Improving a minibinder against a ParD family antitoxin

The target is a ParD family antitoxin from a type II toxin-antitoxin system of Chloroflexota, possibly a single domain of it. Its binding site is mostly helical and mixes hydrophobic side chains with many acidic ones.

Target sequence: MNAALDKTIPILIEPLVQMGIYGSQEEALKNLVLRHVQEQIDEAEQEIARFQKKYGTSFEEWSDSLLGKATIKEEDDWMEWESARDMLESWRRIKADIEQIDVSTNPAGPP

Starting minibinder, 64 residues: NKNSSKIKELFIEVFVKKVVFPILKPIYDFYRKFFPFNGEDFIRTYRILKKILDKILLKIALKR

The predicted pose of the binder on its target:
Amino acid sequence: MNAALDKTIPILIEPLVQMGIYGSQEEALKNLVLRHVQEQIDEAEQEIARFQKKYGTSFEEWSDSLLGKATIKEEDDWMEWESARDMLESWRRIKADIEQIDVSTNPAGPP
Amino acid sequence: NKNSSKIKELFIEVFVKKVVFPILKPIYDFYRKFFPFNGEDFIRTYRILKKILDKILLKIALKR
């Protein structure tokens, strides 16, 4: 078993708990991962907002408007907008699943 | 273990989706050069190719 890995995470996280930033190592890890996930959500939302402003419409309405007449630039933008929507959906599912992990009470629980 | 395995699979899925787009774009551009079509065919074709590539890459990532 990798003993160095088993010790590295507590060493990195414990100062945050001792400083009172987080109530436990489990809470600290959960929140640090959630911060990363939220940054990805924000990035995807910014990209979606950029396209909504550029075309002045919803993705669904704009997709309908492209039927039979999309230019190459519109195809590229459509693919980027769709990709951002797909990424946002995936990151939101990860956020929801991580938020369901109960670490807030720090019970006498599993090691 | 079950919860961490499910979260790992979700992260792998997101990673696959992040990698799929840069791979799919050149493939689609090459396909479009030889099989030109209009808007409705574009959206349907792209979604089919994306589903196929997502499934292939996800299977590779999870089988290792």
């Amino acid at each position: 078993m990798n003993a160095a890995l088993d010790k590295t995470i507590p060493i990195l996280i414990e100062p945050l708990v001792q400083m009172g930033i987080y109530g436990s190592q489990e809470e600290a890890l959960k929140n640090l991962v959630l911060r990363h996930v939220q940054e990805q959500i924000d990035e995807a939302e910014q990209e979606i907002a950029r396209f909504q402003k550029k075309y002045g419409t919803s993705f669904e309405e704009w997709s309908d408007s492209l039927l039979g007449k999309a230019t190459i630039k519109e195809e590229d933008d459509w693919m980027e907008w769709e990709s951002a929507r797909d990424m946002l959906e995936s990151w939101r599912r990860i956020k929801a699943d991580i938020e369901q992990i109960d670490v807030s009470t720090n019970p006498a629980g599993p090691p | 273990n079950k919860n961490s395995s499910k979260i790992k699979e979700l992260f792998i899925e997101v990673f696959v989706k992040k990698v799929v787009f840069p791979i799919l774009k050149p493939i689609y551009d090459f396909y479009r050069k030889f099989f030109p079509f209009n808007g409705e065919d574009f959206i349907r074709t792209y979604r089919i190719l994306k589903k196929i590539l997502d499934k292939i890459l996800l299977k590779i990532a999870l089988k290792r």

All structures and binding changes here are computed predictions, not observations. At the outset, the binder's first helix runs along the target from Ile72 to Ile101, while its second gathers around target Trp78. Every mutation is in the binder, and each round starts from the best design so far.

Round 1 looks at p.Lys6Arg, and the predicted call is no real change in binding. Lys6, in the first helix, has no stable partner, whereas arginine forms a salt bridge with target Asp97. A new ion pair need not bring a gain, and the starting design stays.

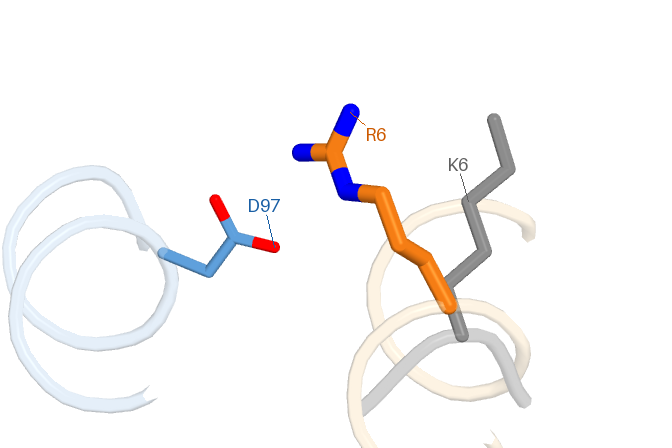
The p.Lys6Arg mutation beside target Asp97, with the old side chain gray, the new one orange and target residues blue. The close-ups each come from a single predicted structure, whose polar contacts are dashed; the text goes by what most predictions agree on, which may be fewer bonds.

Round 2 tests p.Val14Ala with p.Asp29Lys, and the computed verdict is a gain. In the first helix, the smaller Ala14 keeps target Trp91 but gives up Ser90 and Ile94. Lys29 turns a like-charge encounter with target Asp76 into a salt bridge, and binder Lys25 gains one with target Glu80. Relieving repulsion plausibly helps, though neither mutation is tested alone. Both are carried forward.

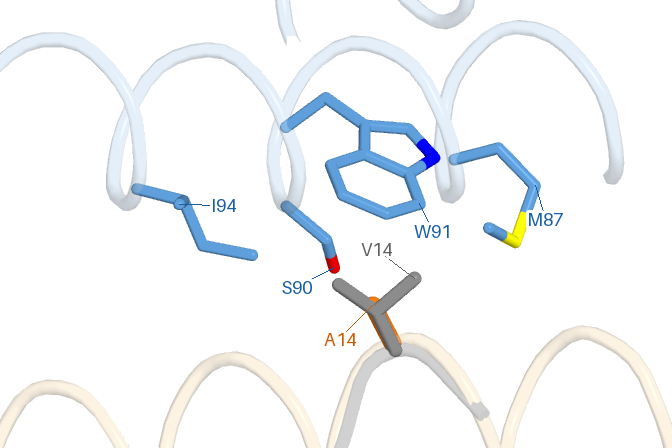
The p.Val14Ala mutation with target Met87, Ser90, Trp91 and Ile94.

For round 3's variant, p.Lys6Arg with p.Tyr28Met, we'd expect stronger binding than the best design so far. Binder Lys6 by now pairs with target Asp97, and arginine does likewise. Met28 rests against target Met79, as the tyrosine did, while binder Tyr46 gains contact with target Glu82. These small differences do not clearly explain the improvement. Both mutations are kept.

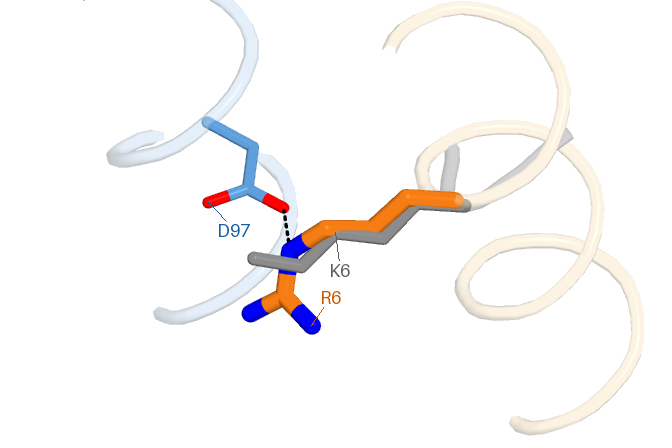
The p.Lys6Arg mutation with target Asp97.

In round 4, the p.Lys17Tyr change is predicted to help binding. The lysine, midway along the first helix, pairs with target Asp86 but sits near the positive Arg93. Tyrosine instead lies against target Ser90 and Ile94, probably trading mixed electrostatics for useful packing. The pose shifts, bringing binder Asn3 to target Ile101 and Asp102. This becomes the best design so far.

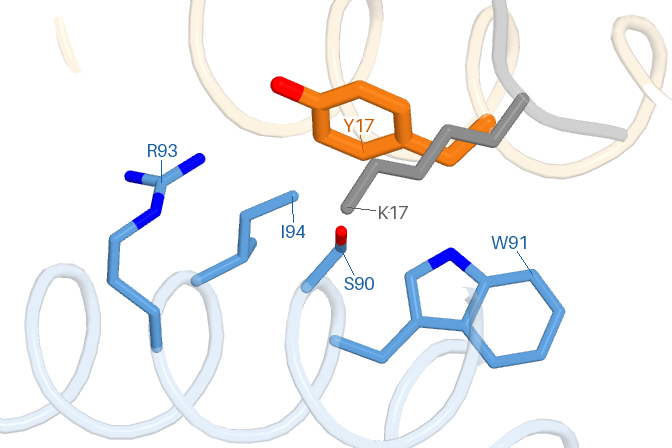
The p.Lys17Tyr mutation with target Ser90, Trp91, Arg93 and Ile94, the old binder laid onto the new pose.

When p.Phe42Asp is introduced in round 5, modelled binding is greatly weakened. Phe42, in the second helix, nestles against target Glu75, Trp78 and Met79. Aspartate loses that packing and puts a negative charge beside Glu75, probably a double penalty. Phenylalanine stays.

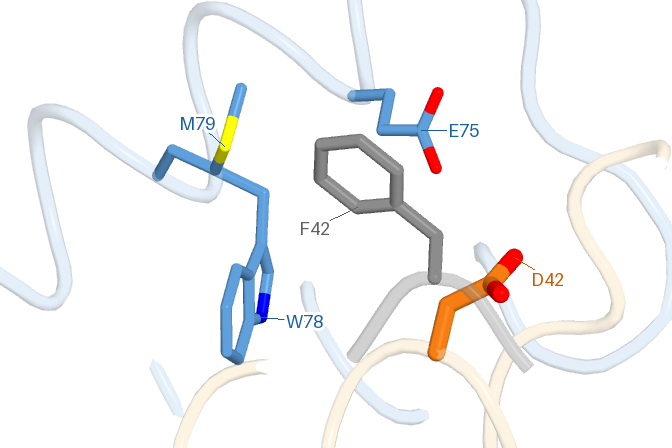
The p.Phe42Asp mutation with target Glu75, Trp78 and Met79.

Round 6 looks at p.Phe11Ser with p.Glu13Arg, and the predicted call is much reduced binding. Phe11 touches target Val33 and His36, while serine reaches only Val33. Reversing the charge at binder position 13 removes the salt bridge to target Arg93. Either loss in the first helix could matter, and the pair is dropped.

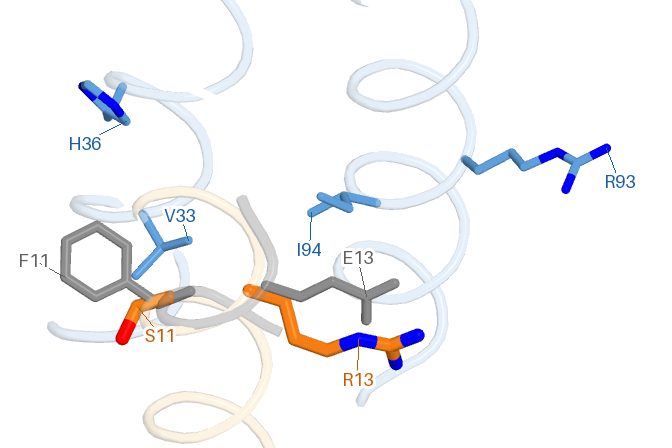
The p.Phe11Ser and p.Glu13Arg mutations with target Val33, His36, Arg93 and Ile94.

Round 7 tests p.Glu40Lys, and the computed verdict is neutral. Near the start of the second helix, either residue touches target Leu67 and makes a backbone hydrogen bond with it. That bond needs no particular side chain, which may explain why charge reversal is tolerated. Glu40 is retained.

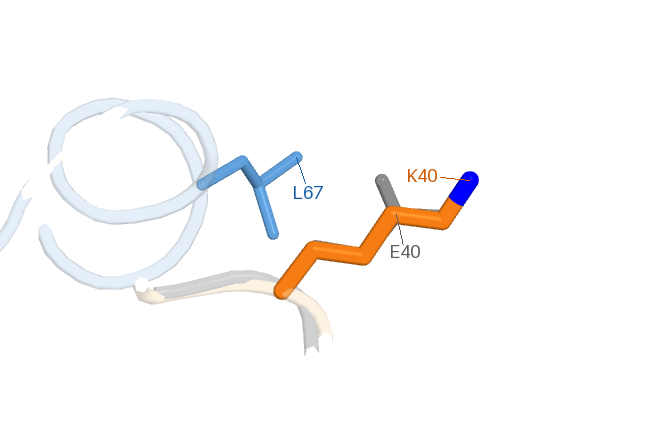
The p.Glu40Lys mutation with target Leu67.

For round 8's p.Gly39Arg variant, we'd expect binding on par with the best design so far. Glycine's backbone hydrogen bond to target Leu67 gives way to arginine's contacts with target Leu66, Leu67, Ala70 and Trp78, plus a salt bridge to Glu75. The lost bond and the cost of ordering a long side chain may offset these additions. Glycine stays.

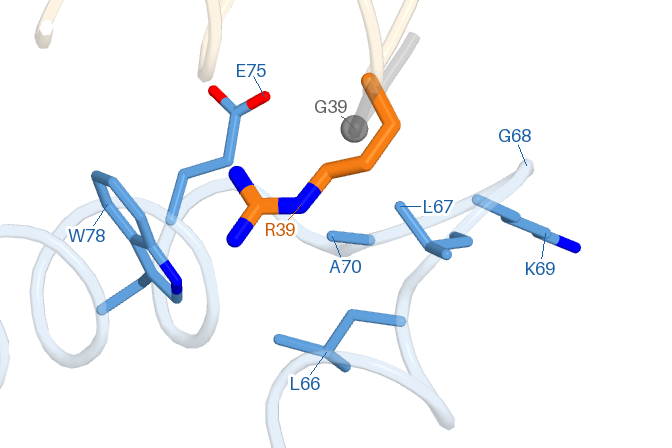
The p.Gly39Arg mutation with target Leu66 through Ala70, Glu75 and Trp78.

In round 9, the combination of p.Asn1Lys and p.Ala14Ser is predicted to be neutral for binding. At the binder's tip, Asn1 hydrogen-bonds to target Glu26, which lysine only grazes. Ser14 preserves alanine's backbone hydrogen bond to target Trp91 and its contact with Ile94. Neither mutation is adopted.

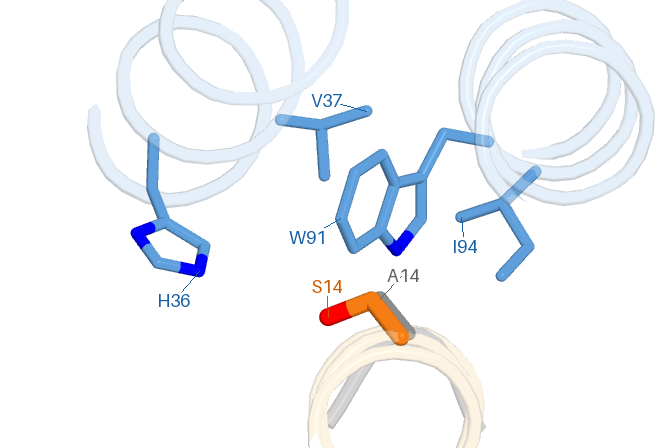
The p.Ala14Ser mutation with target His36, Val37, Trp91 and Ile94.

When p.Tyr46Met is introduced in round 10, predicted binding falls sharply. Tyr46, in the second helix, lies against target Trp78, Met79 and Glu82. With methionine the binder cannot be placed reliably, so its new contacts are unknown. A flexible chain presumably cannot replace the broad ring, and tyrosine stays.

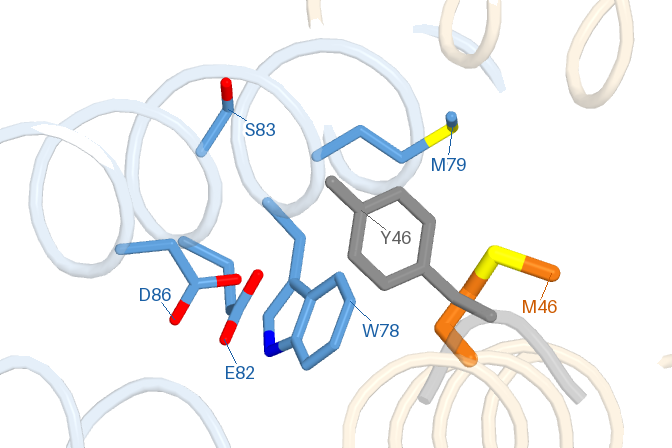
The p.Tyr46Met mutation with target Trp78, Met79, Glu82, Ser83 and Asp86.

Round 11 looks at p.Ile12Gly with p.Arg32His, and the predicted call is far weaker binding. Glycine gives up isoleucine's contacts with target Met1 and Leu5 and may loosen the first helix. Histidine hydrogen-bonds to target Glu75 but lacks arginine's salt bridges to Glu75 and Asp76. The pose also shifts. The blame cannot be divided, and both mutations are discarded.

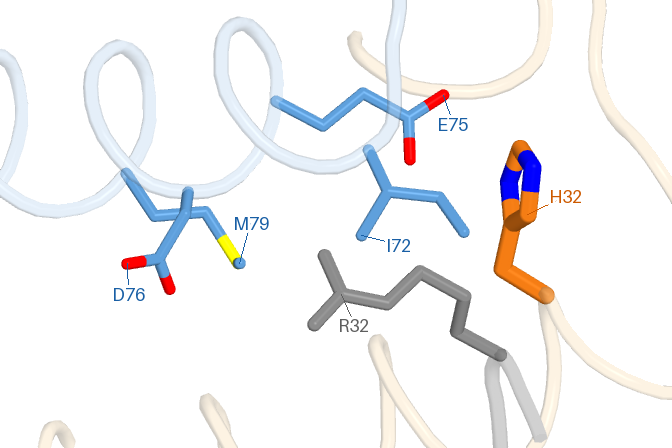
The p.Arg32His mutation with target Ile72, Glu75, Asp76 and Met79.

Round 12 tests p.Lys8Arg with p.Tyr17Asn, and the computed verdict is a loss. Lys8 pairs with target Asp6 and touches Ile9 and Leu29, whereas arginine, despite its matching charge, finds no lasting partner as the pose moves. Asn17 hydrogen-bonds to target Ser90 but loses Ile94. Either change could be responsible, and neither is kept.

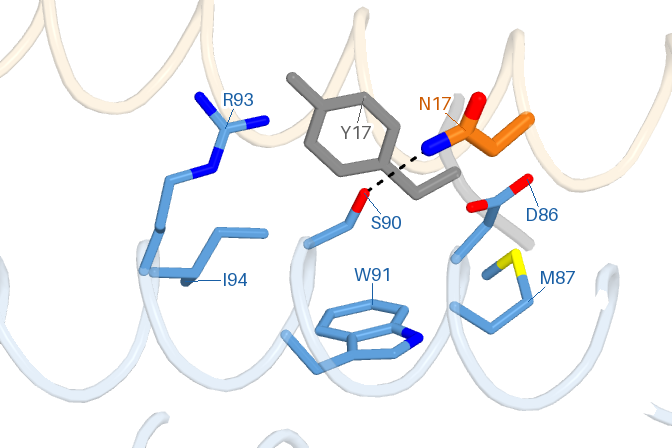
The p.Tyr17Asn mutation with target Asp86, Met87, Ser90, Trp91, Arg93 and Ile94.

For round 13's variant, p.Asn3Met with p.Phe42Leu, we'd expect essentially unchanged binding. Met3 still touches target Ile101 but loses the hydrogen bond to the Asp102 backbone. Leu42 keeps phenylalanine's contacts with target Glu75, Trp78 and Met79. Set beside the aspartate result, this suggests that position 42 needs hydrophobic bulk more than an aromatic ring. The best design so far stands.

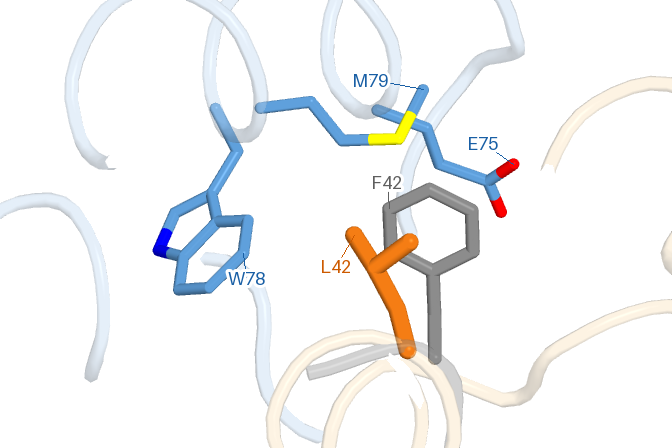
The p.Phe42Leu mutation with target Glu75, Trp78 and Met79.

In round 14, the combination of p.Asn3Ile and p.Glu13Phe is predicted to hurt binding. Ile3 touches target Glu26 and Ile101 without bonding to Asp102, and Phe13 loses glutamate's hold on target Arg93 and Ile94. Since round 13 tolerates losing the Asp102 bond, suspicion falls on position 13, though it is not isolated. Both are dropped.

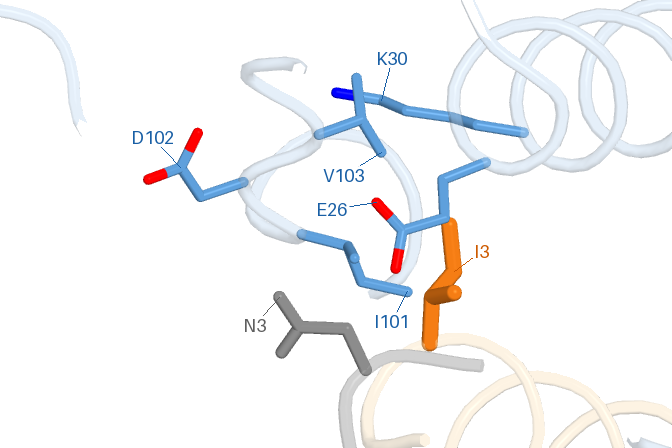
The p.Asn3Ile mutation with target Glu26, Lys30, Ile101, Asp102 and Val103.

When p.Lys29Asn and p.Tyr46Ile are introduced in round 15, modelled binding is severely weakened. Lys29 by now only brushes target Asp76, while Tyr46 lies against target Trp78, Met79 and Glu82. The variant has no trustworthy placement and is set aside. Losing the ring is the likelier cause, given round 10.

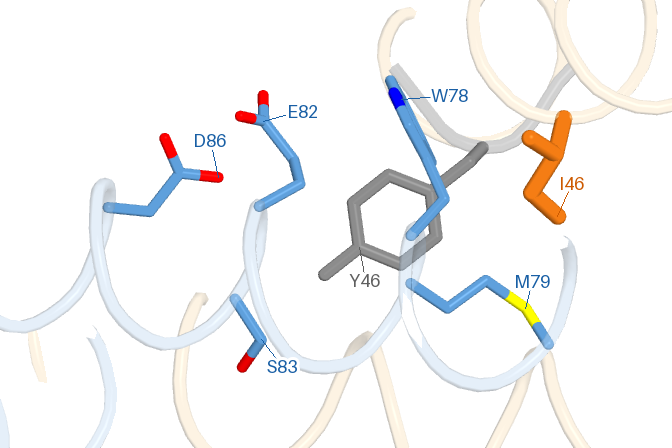
The p.Tyr46Ile mutation with target Trp78, Met79, Glu82, Ser83 and Asp86.

Round 16 looks at p.Phe21Gln with p.Tyr46Ile, and the predicted call is greatly reduced binding. Phe21, in the first helix, covers target Met79, Glu80 and Ser83, so this pair strips from each helix a ring that meets Met79. Again no dependable pose emerges, leaving glutamine's own effect unknown. Neither mutation is kept.

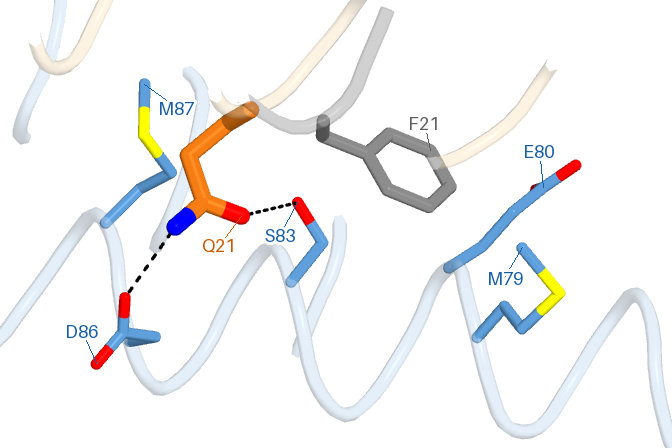
The p.Phe21Gln mutation with target Met79, Glu80, Ser83, Asp86 and Met87.

Round 17 tests p.Tyr17Ser, and the computed verdict is a loss. Like asparagine earlier, serine hydrogen-bonds to target Ser90 but does not reach Ile94. Lysine, asparagine and serine all offer that bond, so tyrosine's advantage probably lies in its broader packing. Tyr17 stays.

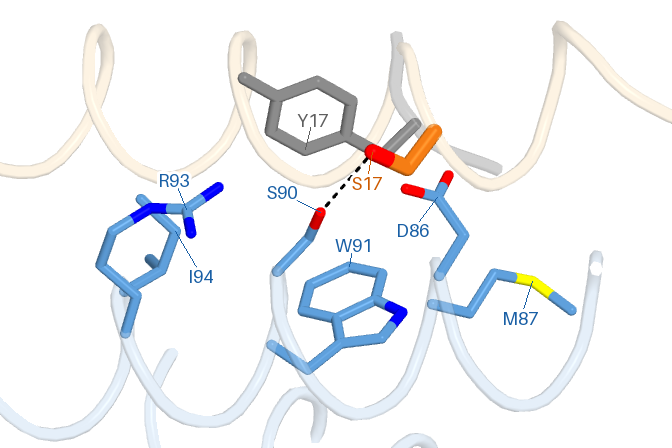
The p.Tyr17Ser mutation with target Asp86, Met87, Ser90, Trp91, Arg93 and Ile94.

For round 18's variant, p.Ile12Val with p.Tyr31Arg, we'd expect weaker binding than the best design so far. The shorter valine loses touch with target Met1 and Leu5. Arg31 adds a salt bridge to target Glu75 where tyrosine has no regular partner, but binder Lys8 loses its bridge to target Asp6. The losses apparently outweigh the addition, and the pair is dropped.

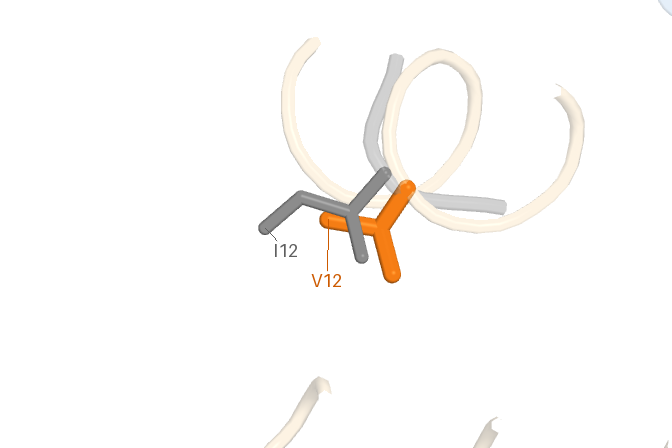
The p.Ile12Val mutation, with the old binder laid onto the new pose and no target residue close enough to draw.

In round 19, the combination of p.Phe21Val and p.Glu40Leu is predicted to hurt binding. Val21 retains target Ser83 but no longer reaches Met79 or Glu80. Leu40 still touches target Leu67, though the backbone hydrogen bond is gone. Either loss may contribute, and neither mutation is adopted.

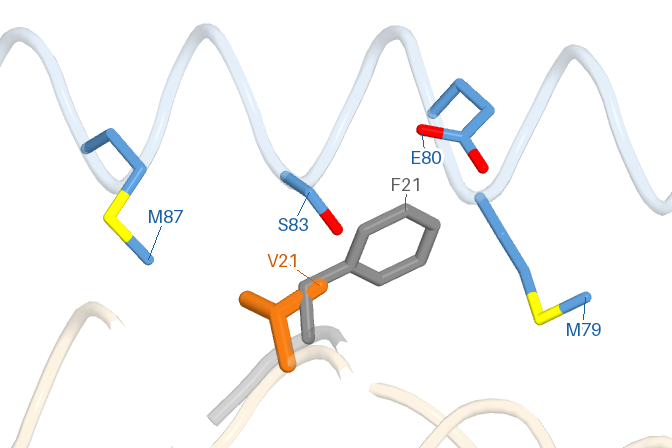
The p.Phe21Val mutation with target Met79, Glu80, Ser83 and Met87.

The best design overall is the one from round 4, carrying p.Lys6Arg, p.Val14Ala, p.Lys17Tyr, p.Tyr28Met and p.Asp29Lys. It is predicted to bind far better than the start, with a confidently modelled interface.

Final sequence: NKNSSRIKELFIEAFVYKVVFPILKPIMKFYRKFFPFNGEDFIRTYRILKKILDKILLKIALKR

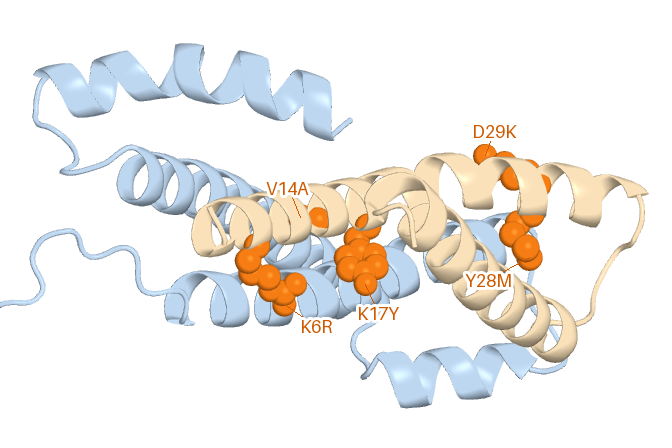
The whole final complex, with the target pale blue, the binder pale orange and side chains that differ from the start as orange spheres.

The predictions favor a hydrophobic cluster around target Trp78 and Met79, built from tyrosine at binder position 46, phenylalanine or leucine at 42, and probably a large ring at 21. They also favor tyrosine at binder position 17, against target Ser90 and Ile94. Paired mutations suggest, less firmly, keeping bulky hydrophobic residues at binder positions 11 and 12, along with complementary charges: binder Glu13 opposite target Arg93, binder Lys8 opposite target Asp6, and positive residues at binder positions 29 and 32 near target Glu75 and Asp76.

Small residues suit binder position 14, and positions 1, 3, 39 and 40 accept some changes without predicted benefit. The predictions argue against replacing binder Tyr46, putting an acid at position 42, or shrinking Tyr17 to a small polar residue. On this target, a new salt bridge or hydrogen bond should not be expected to repay lost packing.